A strand at the edge of a protein sheet poses a particular chemical problem. Its backbone has hydrogen-bonding groups with no partner, its side chains are often oily, and charged residues commonly lie close by. A binder can answer by laying a strand of its own alongside, but it must then supply side chains that suit their neighbors as well as a backbone that pairs. The target here, a DUF4279 domain-containing protein from Sphingobacterium thalpophilum, presents two such strands. The binder is a small protein of 71 residues. Every structure and every effect on binding described below was computed, not measured, and would need experiments to confirm.

Target sequence: MRNEINVSFCICDYDDITHQQISNELGLIASNVSHAKDLESKAVSKKKEDKWVYGTPYGNMENFGEQMEKILDALEPKVSVLEKFARKYTCKFRVVIFLRNREESTPWFFLEKRYNAFIKKIDAVLDIEVYTPEFPLLSNN

Starting binder sequence: NPPPDIRILIKYDPDEKEQVVTVITPASEDDYIEYEVIVEEAEEEGGESSTTLNIETAGGMLVTVPITFVR

This is the structural model for those sequences.
């Protein structure tokens, strides 16, 4: 079983436009969208967290750099539109790591010139989420 | 959907020599531990600087995460 990494770019927290408007302005088709499930509650927390996601399908065997390269190929021509979104909404590169093999090679992150140049123009955080196996520490069974 | 065992945030600042890596790991009972690691970038163009994060999950698993910044 192999460790898995998934890289995507996300535009989040847009409450005054739709994911379709984002796609139209960028000329890109989102890989995934999340509609905030407005599970109405009396809480005053912000619940309209729609997400527009462009990136890699899960289960992809490519490494971080390969996935990032393809994402940047699509996003770099769109910097002028992305700048407007980044000033108004939250933009991030989302990285999800599944650690399935304890013998690891945790995926290695290289933040290289191309990525660096992009985020100088587009204010985006790199947000990495690591999931370990629910390793049953039930060692005696 | 579940919260991750480790969350790492990197906000690149191209005007700084030091990059801040924020590490968040859940502790028991809706608490979590948050700390920062400072990584000094290489001075020359194309230079690499690296760190290896050693992070213990709430379940006691030790995770290493190598990160390289290329100037």
């Amino acid at each position: 079983m192999r460790n898995e990494i998934n890289v995507s770019f996300c535009i989040c927290d847009y409450d005054d436009i739709t994911h379709q408007q984002i796609s139209n302005e960028l000329g890109l088709i989102a890989s995934n969208v999340s509609h905030a499930k407005d599970l109405e509650s009396k809480a005053v927390s912000k619940k309209k967290e729609d997400k527009w996601v462009y990136g890699t399908p899960y289960g992809n065997m490519e490494n971080f750099g390969e996935q990032m390269e393809k994402i940047l190929d699509a996003l770099e021509p769109k910097v002028s539109v992305l700048e407007k979104f980044a000033r108004k909404y939250t933009c991030k590169f989302r990285v999800v790591i599944f650690l399935r093999n304890r013998e690891e090679s945790t995926p290695w992150f290289f933040l290289e010139k191309r990525y660096n140049a992009f985020i100088k123009k587009i204010d985006a955080v790199l947000d990495i989420e690591v999931y370990t196996p629910e390793f049953p520490l039930l060692s005696n069974n | 959907n579940p919260p991750p065992d480790i969350r790492i945030l990197i906000k690149y600042d191209p005007d700084e020599k030091e990059q801040v890596v924020t590490v968040i790991t859940p502790a028991s009972e809706d608490d979590y531990i948050e700390y920062e690691v400072i990584v000094e970038e290489a001075e020359e163009e194309g230079g690499e600087s690296s760190t290896t994060l050693n992070i213990e999950t709430a379940g006691g698993m030790l995770v290493t995460v190598p990160i390289t910044f290329v100037r």

In the starting model, the binder's first strand paired with target residues L126 to V130, and its fifth strand paired with F109 and L111. Oily binder side chains, among them I6, I8, I10, V65 and I67, lay against the target. At the rim, the binder's K11 and R7 formed salt bridges with the target's D123 and D127, and its E45 formed one with K113.

Trial 1 made the change K11R, near the end of the binder's first strand. Computed binding stayed about level, so the starting design was kept. K11 had formed a salt bridge with the target's D123; R11 lay against V125 instead. The binder's P66, on the other strand, also lost its backbone pairing with F109. Arginine keeps the positive charge, and its contact with V125 may have made up for the lost salt bridge.

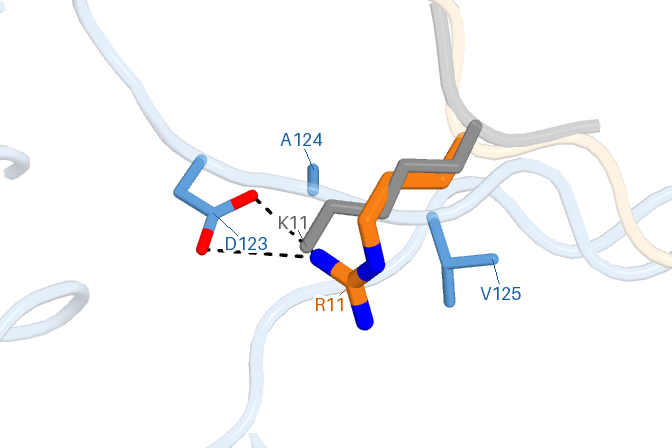
Close-up of K11R with the target's D123, A124 and V125; the old side chain is gray, the new one orange and the target's residues blue. Here and below, any dashes link polar atoms that lie close in one sampled model; some don't hold up in repeat predictions, and the text doesn't count them.

Trial 2 made the change I10N, in the middle of the first strand. The variant was far inferior by the score, and the starting design stayed in place. I10 had rested against the target's L111 and L126 while its backbone paired with L126. With N10, the model did not settle on a trustworthy placement, so no new contacts can be described. A likely reason is that asparagine's polar side chain suits this oily spot poorly.

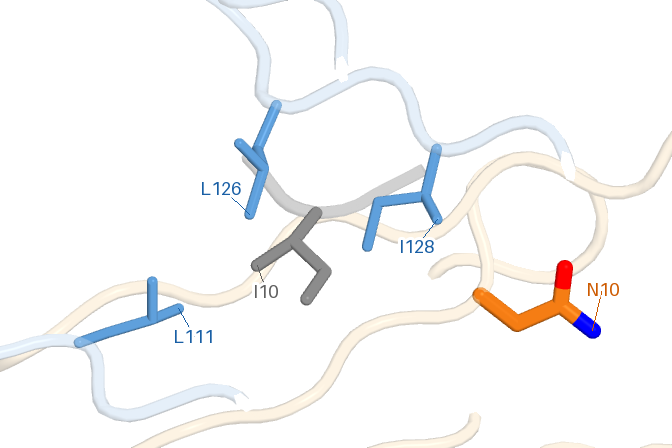
Close-up of I10N, laid onto the earlier design's pose, with the target's L111, L126 and I128.

Trial 3 made the change G59A, in a binder loop. The prediction put it level with the best design so far, which was retained. Neither G59 nor A59 had a lasting contact with the target. The pairing between P66 and the target's F109 disappeared here too, without a visible cost. A small methyl group added away from the target would be expected to matter little.

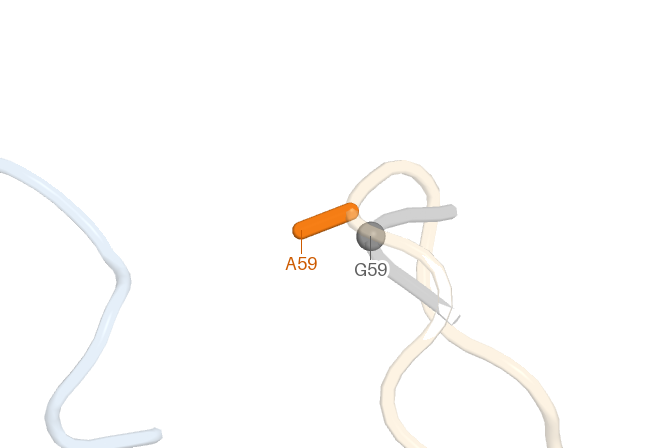
Close-up of G59A, where no target residue is close enough to be drawn.

Trial 4 made the change T64H, on the binder's fifth strand. Computed binding barely moved, and the starting design was kept. T64 had a backbone hydrogen bond to the target's T106, and H64 kept it. Because that bond belongs to the binder's backbone, it need not depend on which side chain is present, which may be why the larger, aromatic histidine was tolerated.

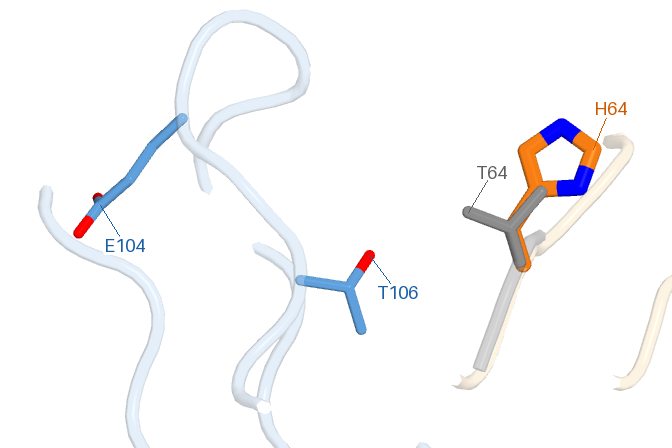
Close-up of T64H with the target's E104 and T106.

Trial 5 made the change L9K, on the first strand. It was expected to bind about as well as the best design so far, which did not change. L9 lay against the target's D127, and so did K9. The P66 pairing with F109 was again absent. Lysine could have been drawn to the acidic D127, but no salt bridge appeared in the model, in keeping with the flat result.

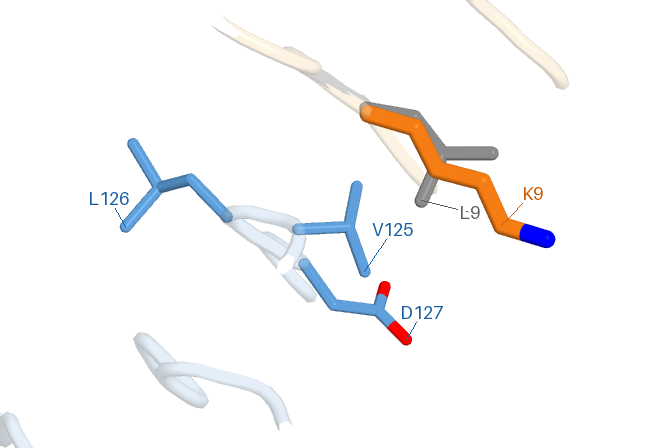
Close-up of L9K with the target's V125, L126 and D127.

Trial 6 made the change I6N, near the start of the first strand. The variant came out far behind in the prediction, and the starting design remained the best. I6 had paired with the target's V130 through its backbone and covered it with its side chain. N6 kept the pairing but lost the side-chain contact. The binder also shifted on the target, and V65 and P66 both lost their contacts with F109. Replacing an oily side chain with a polar one beside V130 probably contributed, though the shift makes its share hard to separate.

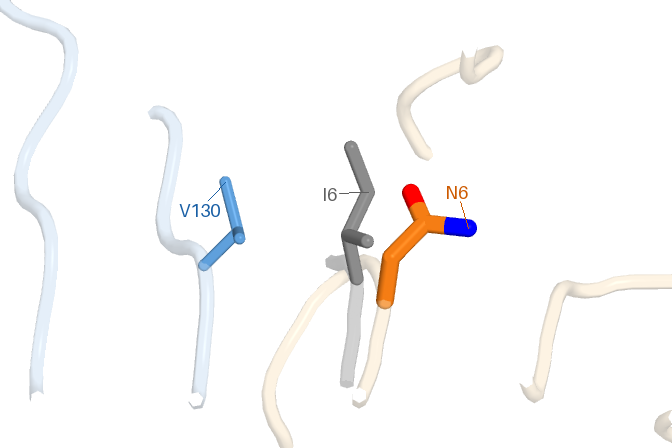
Close-up of I6N with the target's V130.

Trial 7 made the change R71Q, at the binder's last residue. There was no real difference in computed binding, so the starting design was carried on. R71 had only brushed the target's K113, and Q71 did the same. Losing a positive charge so near a lysine might have been thought helpful, but with so little contact it seems to have counted for little.

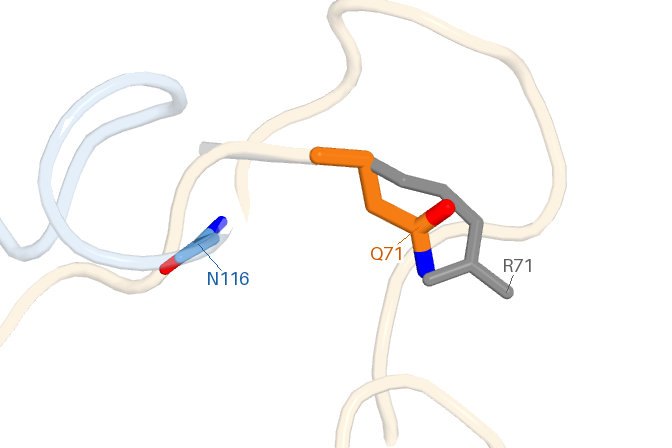
Close-up of R71Q with the target's N116.

Trial 8 made the change V70M, next to the end of the fifth strand. By the score the two designs were nearly equal, and the starting design was kept. V70 lay against the target's E112, while M70 reached F110. Both kept their backbone bonds to L111 and N116. The salt bridge between the binder's E45 and the target's K113 was lost. The new oily contact may have balanced that loss.

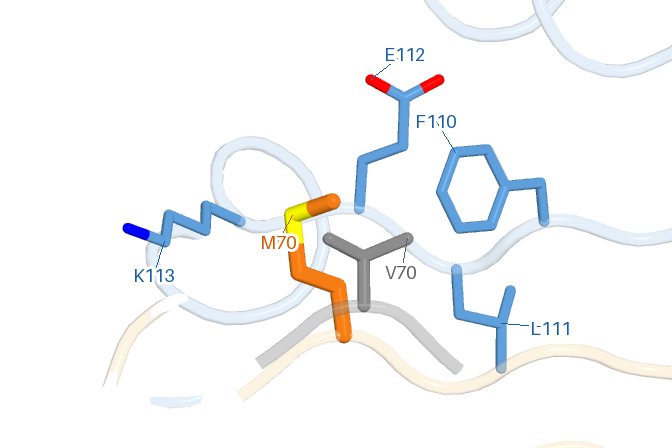
Close-up of V70M with the target's F110, L111, E112 and K113.

Trial 9 made the change R71V, at the same last residue as trial 7. The computed result was again about even, and the starting design stayed. V71, like R71, made only passing contact with the target's K113. Charged, polar and oily side chains had now given much the same prediction here, as might be expected of a position that scarcely meets the target.

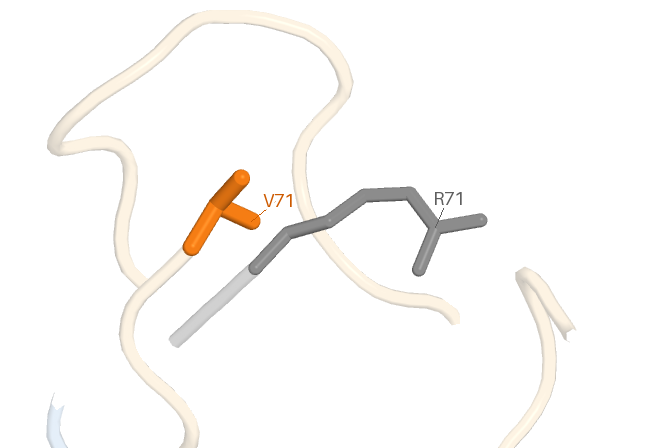
Close-up of R71V, where no target residue is close enough to be drawn.

Trial 10 made the change I10D, at the position tested in trial 2. It was expected to be a far weaker binder, and the starting design was retained. I10 had contacted L111 and L126 on the target; with D10, as with N10, the model gave no reliable placement. Aspartate is charged and asparagine is not, so the trait they share, a polar side chain in an oily place, is the likelier cause.

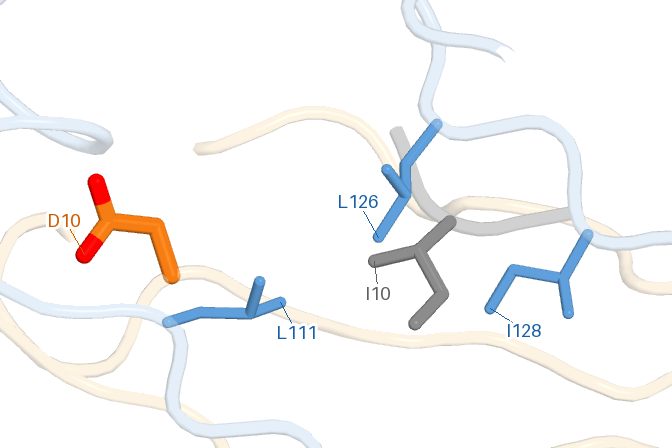
Close-up of I10D, laid onto the earlier design's pose, with the target's L111, L126 and I128.

Trial 11 made the change V65I, on the fifth strand. Computed binding went up, and the variant became the best design so far. V65 had lain against the target's F109, and I65 did likewise, so the listed contacts do not show what improved. Isoleucine is slightly larger and just as oily, and may cover the aromatic ring more fully.

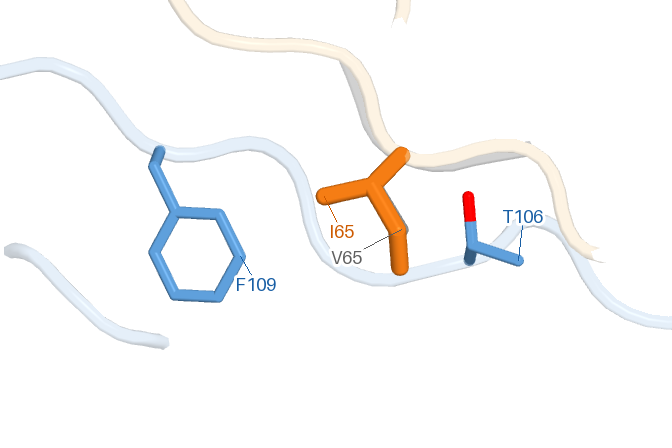
Close-up of V65I with the target's T106 and F109.

Trial 12 started from the design carrying I65 and made the change F69Y, also on the fifth strand. The variant was inferior by the score, and the I65 design was kept. F69 and Y69 both lay against the target's L111, so the contacts do not account for the drop. Tyrosine adds a polar hydroxyl to the ring, which may fit less well in oily surroundings.

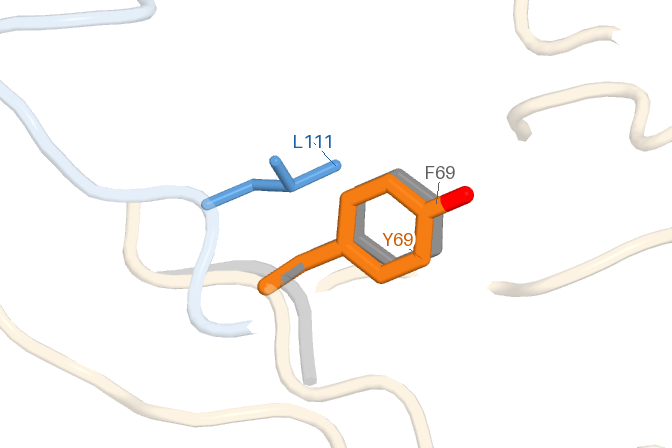
Close-up of F69Y with the target's L111.

Trial 13 made the change V63T, earlier on the same strand. Computed binding went down by a large margin, leaving the I65 design in place. V63 had touched the target's L99, and T63 still did. Elsewhere, the binder's T68 lost its hydrogen bond to W108. Threonine is close to valine in size but more polar, so polarity is a plausible part of the cause; the contacts alone do not explain so large a fall.

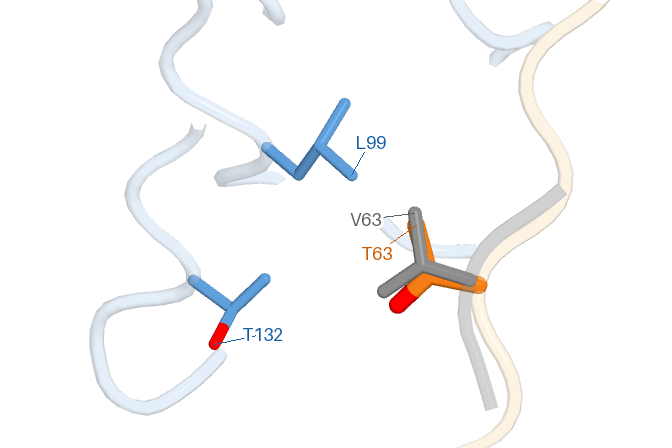
Close-up of V63T with the target's L99 and T132.

Trial 14 made the change M61I, at the beginning of the fifth strand. It was predicted to bind less well, and the I65 design was kept again. M61 had lain against the target's R102 and T132, while I61 touched F135 instead. Isoleucine is oily too, but shorter than methionine, and may not have reached the original pair.

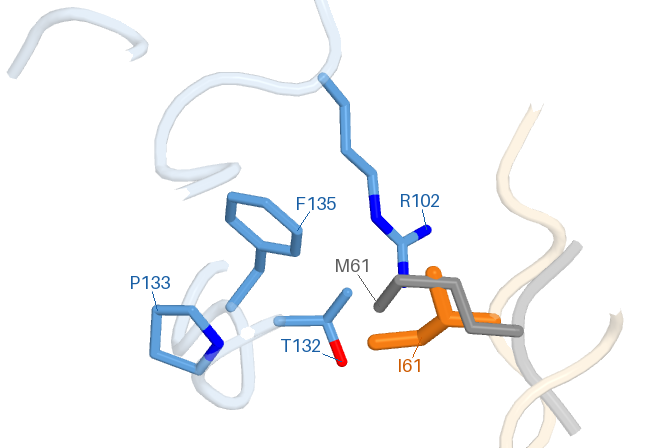
Close-up of M61I with the target's R102, T132, P133 and F135.

Trial 15 made the change P66E, beside I65. The variant came out ahead in the prediction and became the best design so far, now carrying both I65 and E66. P66 had touched the target's W108 and paired with F109. E66 touched T106 as well as W108, and its backbone paired with both P107 and F109. Nearby, E48 and V70 gained contact with F110, while T64 exchanged its backbone bond to T106 for side-chain contact. Proline lacks the backbone N–H that other residues have, so replacing it may have allowed the fuller pairing.

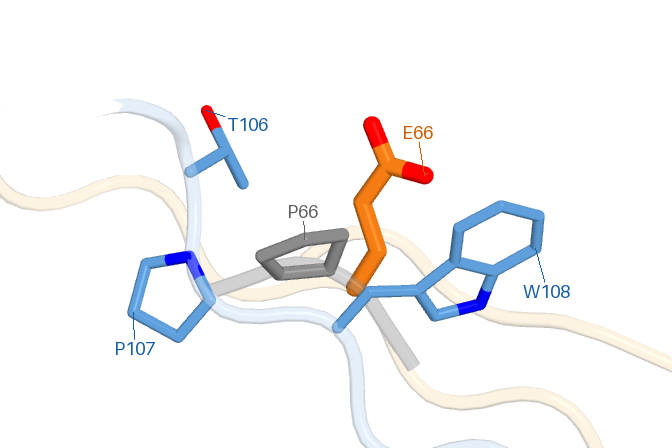
Close-up of P66E with the target's T106, P107 and W108.

Trial 16 made the change L9V in the design with I65 and E66, returning to a position on the first strand. Computed binding was practically unchanged, and that design was kept. L9 had touched the target's D127; V9 touched V125, as K11 now did too. One modest contact seems to have been traded for others.

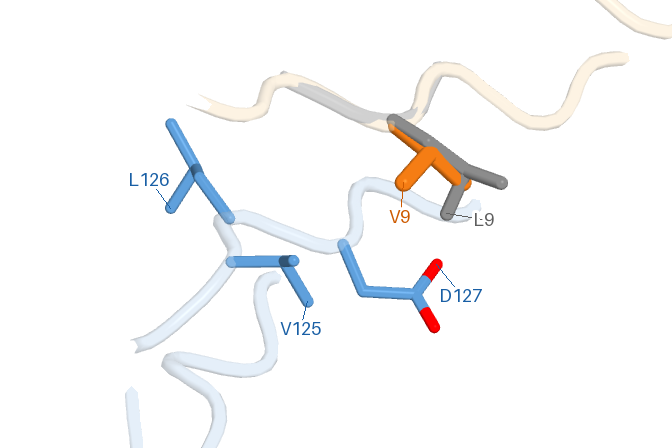
Close-up of L9V with the target's V125, L126 and D127.

Trial 17 made the change E66R, reversing the charge at the position altered in trial 15. The score barely separated the two, so E66 stayed. R66 kept the backbone pairing with P107 and F109 and the contact with W108, but not the one with T106. The sign of the charge therefore appears to matter little here, which fits the idea that the backbone pairing counts for more.

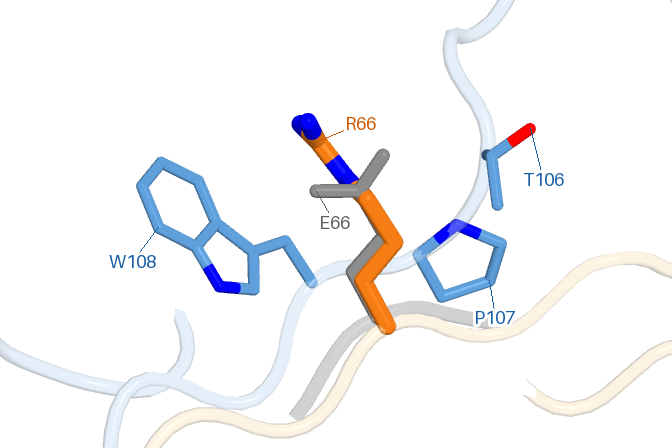
Close-up of E66R with the target's T106, P107 and W108.

The best design overall was the starting binder with two changes, V65I and P66E. Together they gave a large predicted gain over the start.

Final binder sequence: NPPPDIRILIKYDPDEKEQVVTVITPASEDDYIEYEVIVEEAEEEGGESSTTLNIETAGGMLVTIEITFVR

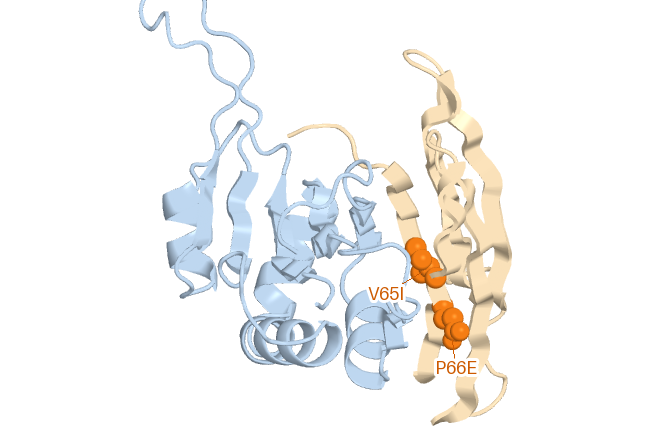
The whole final complex, with the target in pale blue, the binder in pale orange and the side chains that differ from the start as orange spheres.

What this target wants, as far as the predictions show, is a binder with two strands that pair with its own and carry oily side chains where they meet it. On the first strand, positions 6 and 10 favor isoleucine, against V130 and L126. Polar replacements should be avoided there: asparagine cost a great deal at both, and aspartate did at 10.

On the fifth strand, position 65 favors isoleucine over valine against F109, and position 63 favors valine over threonine near L99. Position 69 favors phenylalanine over tyrosine beside L111, and position 61 favors the longer methionine over isoleucine near R102 and T132. At position 66, glutamate was predicted to be better than proline, and arginine did about as well as glutamate. A residue that leaves the backbone free to pair with P107 and F109 seems to be the need, rather than a particular charge.

Other positions were more forgiving. Position 9 accepted leucine, lysine or valine, position 71 accepted arginine, glutamine or valine, and the single changes tried at 11, 59, 64 and 70 made little difference. Contacts also need cautious reading. The salt bridge to D123 and the P66 pairing with F109 both vanished in trials with level predictions, while F69Y fell behind with its listed contact intact. For this site, the predictions favor protecting the oily contacts and the strand pairing before adjusting charges at the rim.